Substitutions in a minibinder against a DUF1569 protein

The target is a DUF1569 domain-containing protein from Planctomycetaceae.

Target sequence: MSAQTAARRSLSYASLQEIVDDATRLTASDAPTTGGWSKGQIFEHLARLMDRSLDGFDFKIAWPIRMIGIYYFKHRIFKHGMSPGFQLKGATKEALAPNPLEDQSGLEHLKKSIQRLETESQRYPSPVFGELTRDEWDLLHRRHAELHMSFIAEPETP

Starting binder sequence: NDEEKEKKIKELVKRYDKIFDYAKKLANENDDDDIIEEGYKIADDSFKKFVKELEEIDPDDDYYFFN

Structure prediction before any mutation:
């Protein structure tokens, strides 16, 4: 059994807690990743965006990207999910790209960030999408998790 | 200069607005899954080109989408 036989997972999280449950299950296993990040790095990346949605962003994205993001991509992402293949650069990379770390460390950060999302009501504007309600942010976090968690294959069952 | 850059950026946005509008119509106004996916692919591919062209006009700004 090799990584090339593992299909990329198709995910639809109905709640933030489902992200934690899935991440916990996958961390307890030898499930491999198919992308360039480890499981811990995937969790850390997700957690960093969650924290920034609660604490604010110290940078802005260029206005043409914000216009196209709001007008053309926001609705599609919320309804149908995120596409792979977009790369972090500049300030977004500095803020959101994960450092190397142990899987358990990334998992613990993700759990803490989701606990904060569930208990804190305030959200800051998205640097791409502008003002988002709490419900819109939480949906965006689920869509973001569906994309990145899809690069963790199902573990082989005995 | 900044005025010339901004004019170039506005012209670029105007050109790509038509492409994104076409792609959005394909995806939203059709029932055929293959046509819907073609609309998404056009939008994704065009966005990558748009970002590259923006970087050429103003390389000092931050032009990235969520990933």
């Amino acid at each position: 059994m090799s990584a090339q036989t593992a299909a990329r997972r198709s995910l639809s999280y109905a709640s933030l807690q489902e992200i934690v449950d899935d991440a916990t299950r996958l961390t307890a296993s030898d499930a491999p990743t198919t992308g360039g990040w480890s499981k811990g790095q995937i969790f850390e990346h997700l957690a960093r965006l969650m924290d920034r949605s609660l604490d604010g962003f110290d940078f802005k994205i260029a206005w043409p990207i914000r216009m196209i993001g709001i007008y053309y991509f926001k609705h599609r992402i919320f309804k149908h999910g995120m596409s792979p293949g977009f790369q972090l650069k500049g300030a977004t990379k500095e803020a959101l790209a994960p450092n190397p770390l142990e899987d358990q460390s990334g998992l613990e950060h993700l759990k803490k960030s989701i606990q904060r999302l569930e208990t804190e009501s305030q959200r800051y504007p998205s640097p791409v999408f502008g003002e988002l309600t709490r419900d819109e942010w939480d949906l965006l976090h689920r869509r973001h998790a569906e994309l990145h968690m899809s690069f963790i294959a199902e573990p082989e069952t005995p | 200069n900044d005025e010339e850059k901004e004019k170039k950026i506005k012209e670029l946005v105007k050109r790509y607005d038509k492409i994104f509008d076409y792609a959005k119509k394909l995806a939203n106004e059709n029932d055929d899954d293959d046509i819907i996916e073609e609309g998404y692919k056009i939008a994704d591919d065009s966005f990558k080109k748009f970002v590259k062209e923006l970087e050429e006009i103003d390389p000092d700004d931050d032009y990235y989408f969520f990933n």

All structures and binding outcomes here are computer predictions, not measurements.

1. Problem: With the starting binder as the incumbent, what does F47->E in its second helix do? Solution: It is predicted to diminish binding sharply. F47 rests against target I65, I68, F73 and F86, whereas the mutant cannot be placed reliably on the target. Burying a carboxylate among these nonpolar side chains is probably too costly, and F47 stays.

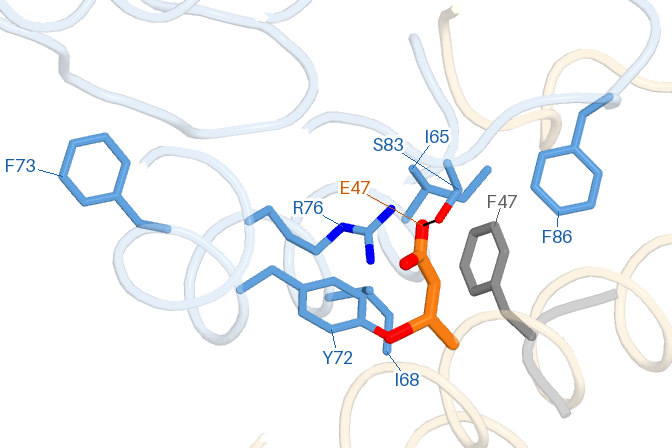
F47->E near target I65, I68, F73 and F86, with the old side chain gray, the new one orange and target residues blue. Dashes in these pictures mark polar contacts in a single prediction; only those that persist from model to model count as bonds in the text.

2. Problem: How does the binder fare with D17->Q in helix 1 and F65->M in its tail loop? Solution: The pair is predicted to boost binding greatly. D17 only grazes target Y72, while Q17 lies against target M67, which binder V13 now reaches too. M65 keeps the phenylalanine's contact with target V128 but gives up F73 and I77. A longer, neutral side chain may suit the nonpolar M67, though neither substitution is tested alone. This mutant becomes the incumbent.

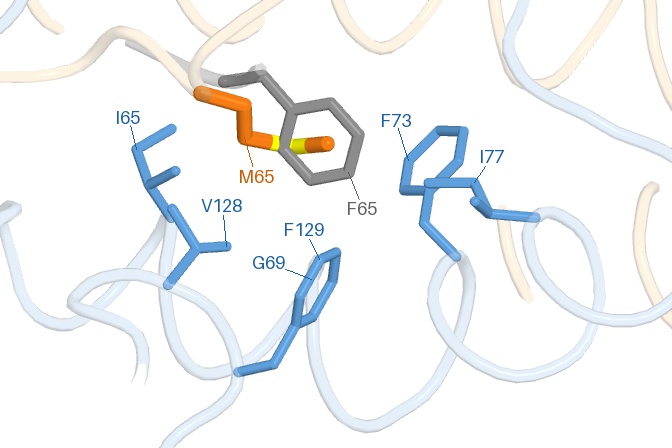
F65->M beside target F73, I77, V128 and F129.

3. Problem: What follows from K48->R in helix 2 together with Y64->F in the tail? Solution: This mutant is predicted to diminish binding. R48 still touches target F86 and adds a hydrogen bond to the backbone of target P84. Binder residue 64 shifts from target K89 to F86 and Q87, keeping its backbone hydrogen bond to T92. These contacts do not explain the decline. The incumbent stands.

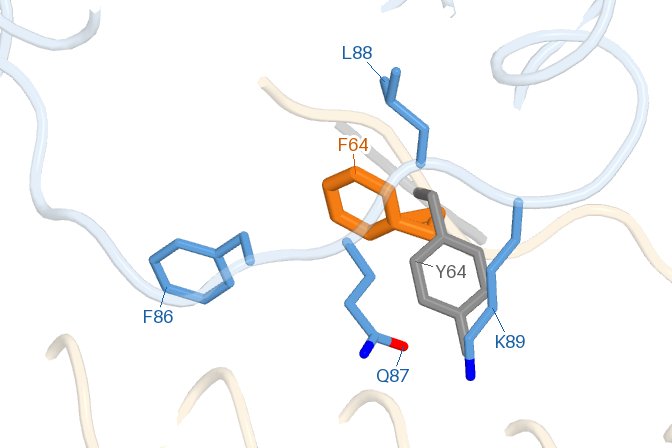
Y64->F with target F86, Q87, L88 and K89.

4. Problem: Suppose F47->V in helix 2 accompanies N67->H at the binder's C-terminus. What happens? Solution: Predicted binding is greatly diminished. F47's nonpolar contacts and N67's backbone hydrogen bonds to target H45 and H148 give way to an uncertain placement. Valine may be too small to replace the ring, but the histidine could also contribute. Neither is kept.

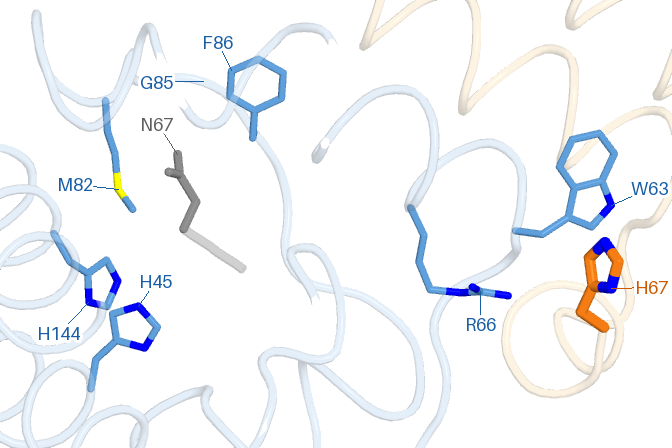
N67->H, laid onto the incumbent's pose, near target H45, F86 and H144.

5. Problem: What is the effect of two tail substitutions, D61->I and Y64->P? Solution: They are predicted to diminish binding severely, and no dependable complex emerges. In the incumbent, D61 touches target A62, while Y64 meets target K89 and hydrogen-bonds through its backbone to T92. Proline restricts the backbone and lacks an amide hydrogen, so it may distort the tail, although D61->I is not ruled out. Both are dropped.

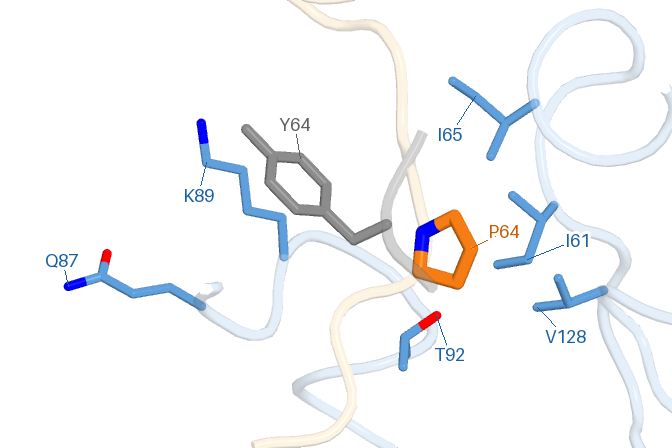
Y64->P with target Q87, K89 and T92.

6. Problem: How does F50->E in helix 2 perform alongside M65->F in the tail? Solution: The mutant is predicted to diminish binding steeply. F50 covers target P64, I65 and I68, and M65 touches target V128, but the mutant has no trustworthy bound arrangement. Since the starting binder docks with F65, a charge facing that nonpolar patch is the likelier cause. The incumbent remains.

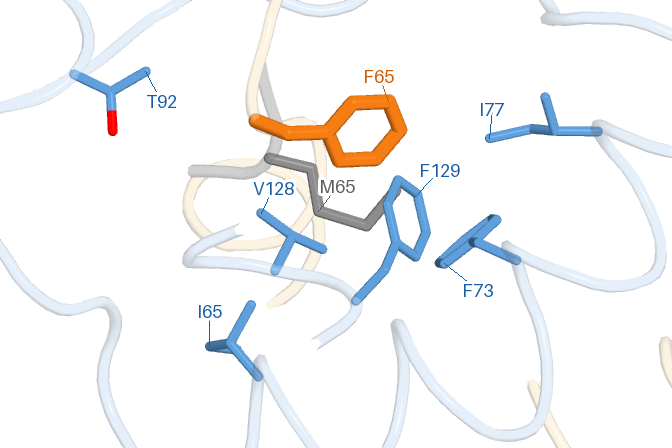
M65->F among target F73, I77, V128 and F129.

7. Problem: What does A43->L in helix 2 bring? Solution: It is predicted to boost binding. Alanine reaches only target F73, whereas leucine spans Y72 and F73, plausibly filling spare room beside the two rings. Binder Q17 also gains packing and a hydrogen bond with target Y72, although a few contacts disappear, including binder F20's with target F73. L43 is carried forward.

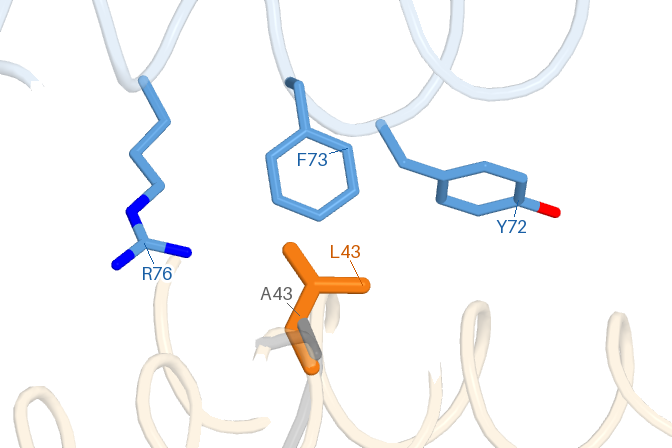
A43->L next to target Y72, F73 and R76.

8. Problem: What comes of D44->E in helix 2? Solution: This substitution is predicted to diminish binding sharply. Both acids form a salt bridge with target R76 and a hydrogen bond to S83, but glutamate loses the packing against F86, and binder Q17 parts from target M67. The extra methylene may fit poorly, though such modest changes hardly explain so large a drop. D44 stays.

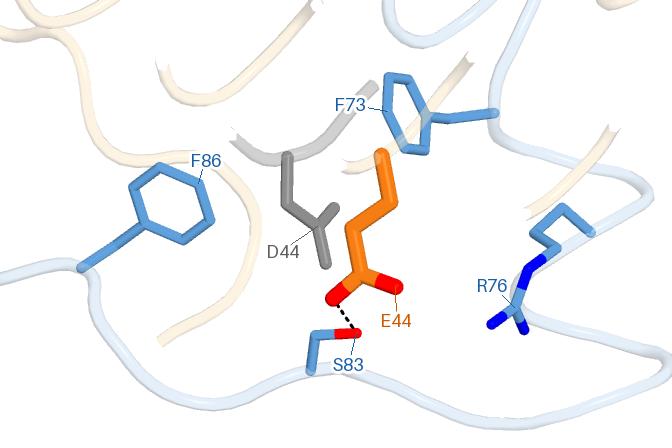
D44->E with target R76, S83 and F86.

9. Problem: How do F50->L in helix 2 and N67->S at the C-terminus compare with the incumbent? Solution: Together they are predicted to boost binding. F50 contacts target P64 and I68, while L50 merely brushes I68. S67 gives up the asparagine's hydrogen bonds to target H45 and F86, still touches L88, and bonds to H148 through its backbone. Binder Y64 regains a backbone hydrogen bond to target T92. The tail may sit more comfortably, but the contacts do not settle the cause. Both substitutions enter the incumbent.

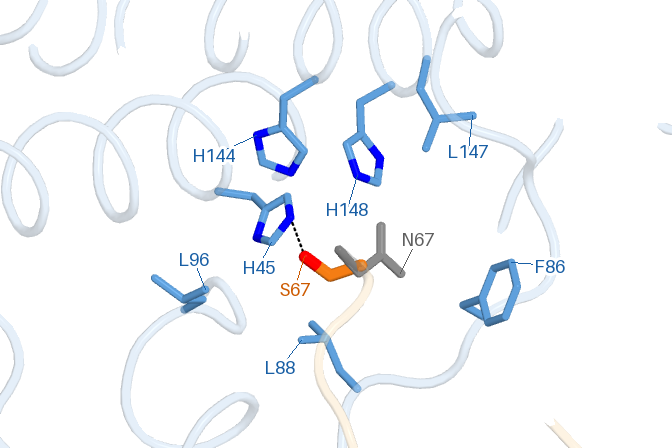
N67->S near target H45, F86, L88 and H148.

10. Problem: What results from D44->K in helix 2? Solution: Predicted binding is heavily diminished. Lysine keeps the contact with target F86 and hydrogen-bonds to the P84 backbone, but forfeits the salt bridge to R76. Binder E37 pairs with that arginine instead, while binder Y40 loses target H80. Taken with the glutamate mutant, this suggests that the site prefers a side chain both short and acidic. D44 is retained.

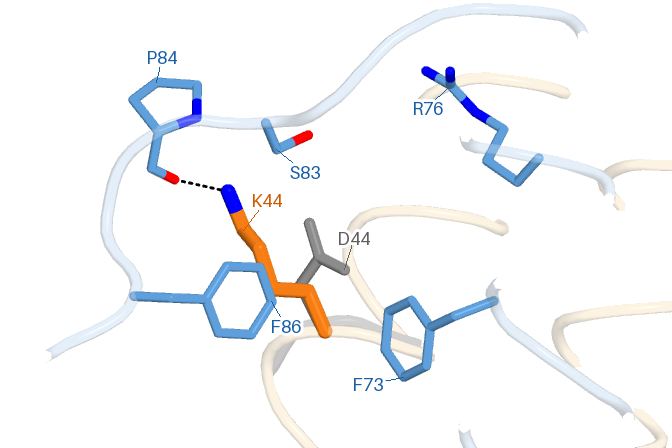
D44->K beside target R76, S83, P84 and F86.

11. Problem: What if helix 1 carries both Q17->Y and D21->S? Solution: The combination is predicted to diminish binding. Q17 leans on target M67 and hydrogen-bonds to Y72, whereas Y17 only skims Y72. S21 preserves the aspartate's hydrogen bond to target Y72 but not its packing. A looser hold on this target helix is a plausible cause, with either substitution possibly responsible. Neither is adopted.

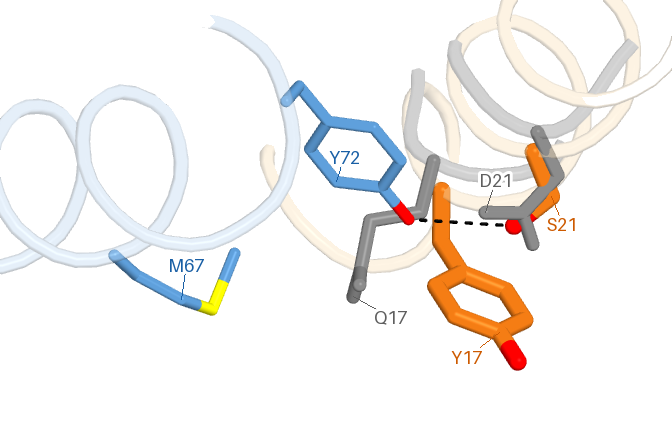
Q17->Y and D21->S with target M67 and Y72.

12. Problem: How does the binder respond to Y63->V in its tail? Solution: The substitution is predicted to diminish binding greatly. Tyrosine lies across target A62 and I65, but valine reaches only I65. Nearby, binder D61 loses target A62, and binder Y64 loses its backbone hydrogen bond to target T92. The large ring probably helps position the tail in a way that a short, branched side chain cannot. Y63 stays.

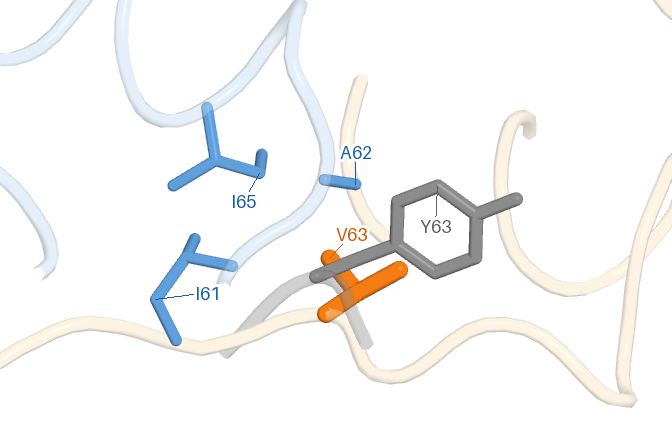
Y63->V near target I61, A62 and I65.

13. Problem: What do F20->Y and D21->W, both in helix 1, do together? Solution: They are predicted to diminish binding severely. Y20 keeps target Y72 but loses I68, and W21 makes no lasting contact where D21 hydrogen-bonds to Y72. Binder K24 also lets go of target Y71 and Y72, and binder Q17 of target M67. Added bulk may unsettle this face of the helix, though the two effects cannot be separated. The incumbent holds.

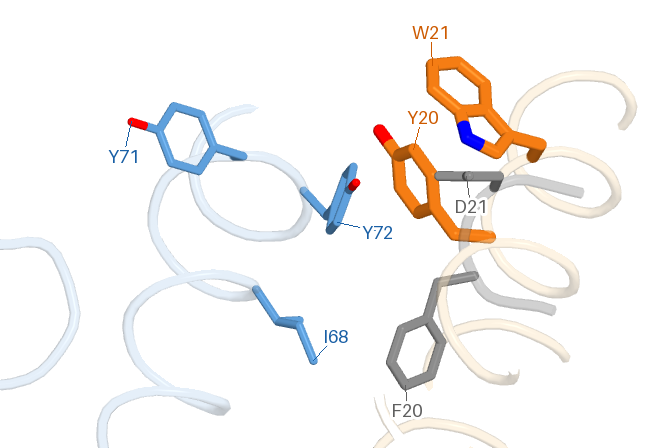
F20->Y and D21->W beside target I68, Y71 and Y72.

14. Problem: What does Q17->Y in helix 1 do by itself? Solution: It is predicted to diminish binding. The tyrosine settles against target Y72 but lacks glutamine's hydrogen bond to that residue and its contact with M67. The substitution is therefore unfavorable even without D21->S, probably because a flexible amide can serve both target residues at once. Q17 is kept.

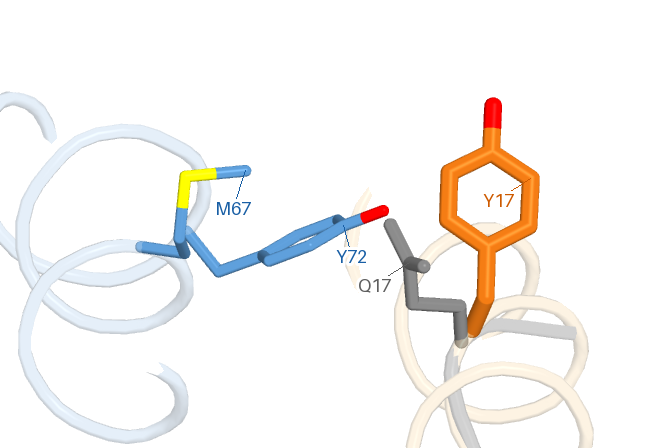
Q17->Y with target M67 and Y72.

15. Problem: How does a mutant with L43->V in helix 2 and Y63->I in the tail fare? Solution: Its predicted binding is far diminished. V43 retains target F73 but loses Y72, and I63 scarcely reaches target A62 and I65, which the tyrosine covers. The backbone hydrogen bond between binder D62 and target A62 also goes. Both changes fit the earlier hints that these positions need reach, but their shares are unknown. Both are discarded.

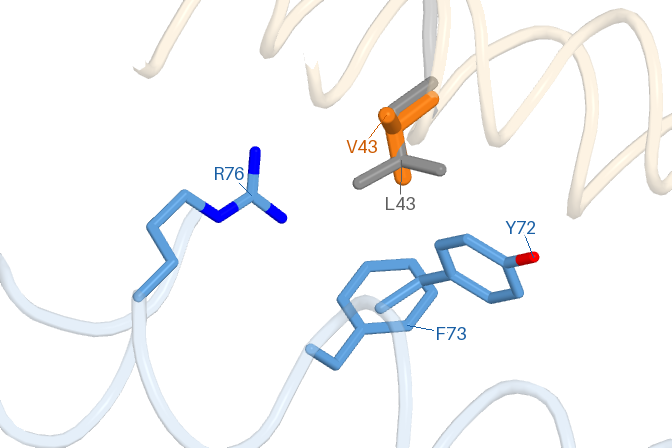
L43->V next to target Y72, F73 and R76.

16. Problem: What is the outcome of E55->S in helix 2 with S67->F at the C-terminus? Solution: The pair is predicted to diminish binding. S55 loses the glutamate's salt bridge to target K89. F67 extends the serine's packing from target L88 to L49, T92, L96 and P127, and adds a backbone hydrogen bond to H45. Meanwhile binder D44 loses target F86, and binder L54 loses target P64. Losses along helix 2 may outweigh the new packing, or the ring may itself shift the binder. The incumbent is unchanged.

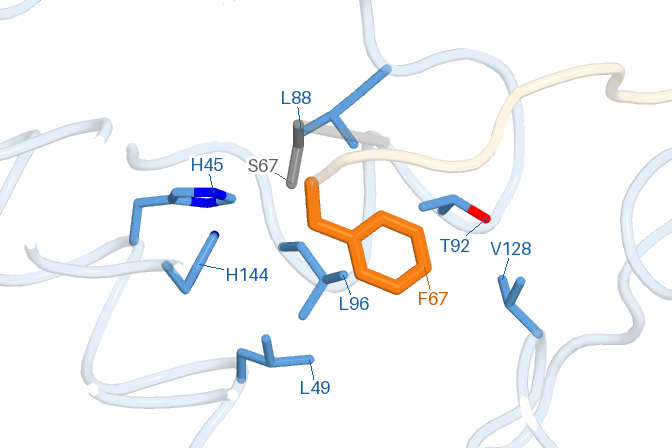
S67->F among target H45, L49, L88, T92 and L96.

17. Problem: What happens with D62->Y in the tail? Solution: It is predicted to diminish binding. D62 pairs backbone to backbone with target A62 and hydrogen-bonds to the backbone of A91. Y62 makes neither bond and has only glancing contact with target I61 and A62. The small aspartate seems better suited to pinning the tail here, and it stays.

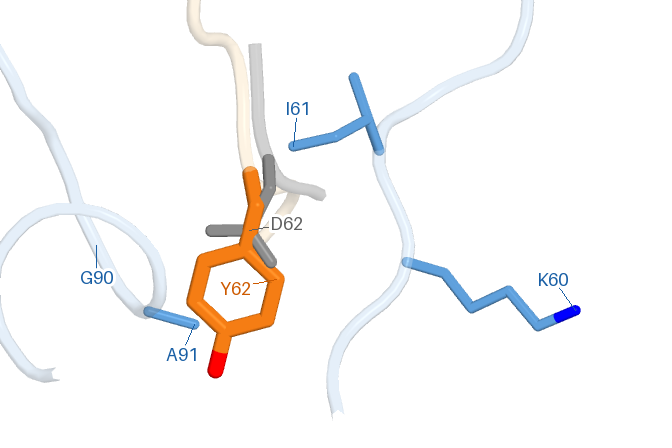
D62->Y near target K60, I61, G90 and A91.

18. Problem: What does E6->I, early in helix 1, do? Solution: It is predicted to leave binding about the same. E6 touches and hydrogen-bonds to target W63, while I6 has no persistent partner. That interaction apparently adds little, perhaps because water competes for the hydrogen bond. The incumbent keeps E6.

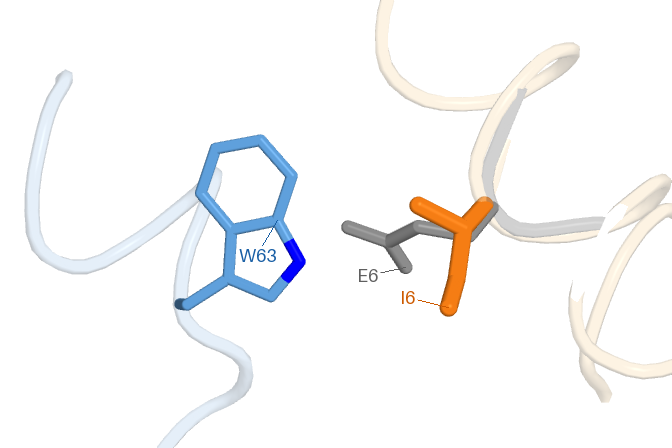
E6->I beside target W63.

The best design overall is mutant 9, which carries D17->Q, A43->L, F50->L, F65->M and N67->S. Together these are predicted to boost binding greatly over the start, and the interface is modelled with confidence.

Final binder sequence: NDEEKEKKIKELVKRYQKIFDYAKKLANENDDDDIIEEGYKILDDSFKKLVKELEEIDPDDDYYMFS

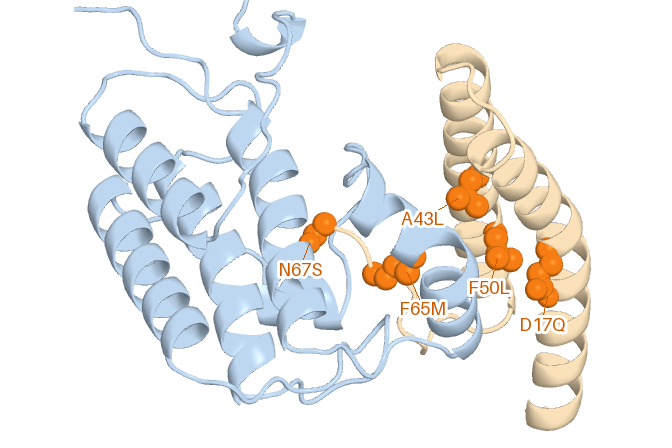
The whole final complex, with the target pale blue, the binder pale orange and side chains that differ from the start as orange spheres.

The predictions favor a binder that covers the target's I65, I68, Y72, F73 and F86 with nonpolar side chains: phenylalanine at binder positions 20 and 47, and leucine at 43. Position 50 accepts leucine, at least alongside S67. Around this core they favor polar residues of the right length, notably glutamine at 17 for target M67 and Y72, and aspartate at 44 for target R76 and F86. The best design also keeps D21 against target Y72 and E55 against target K89, though neither is tested alone, while binder E6 matters little.

In the binder's tail, the predictions favor aspartate at 62 and tyrosine at 63, with backbone hydrogen bonds to target A62, T92 and H148. The unvaried binder F66 sits among target F73, I77, F86 and F129. The predictions argue against charge at 47, glutamate or lysine at 44, tyrosine at 17 or 62, and small branched side chains at 63. Paired substitutions also cast doubt on charge at 50, proline at 64 and extra bulk at 20 and 21. Added contacts alone are no assurance of better predicted binding.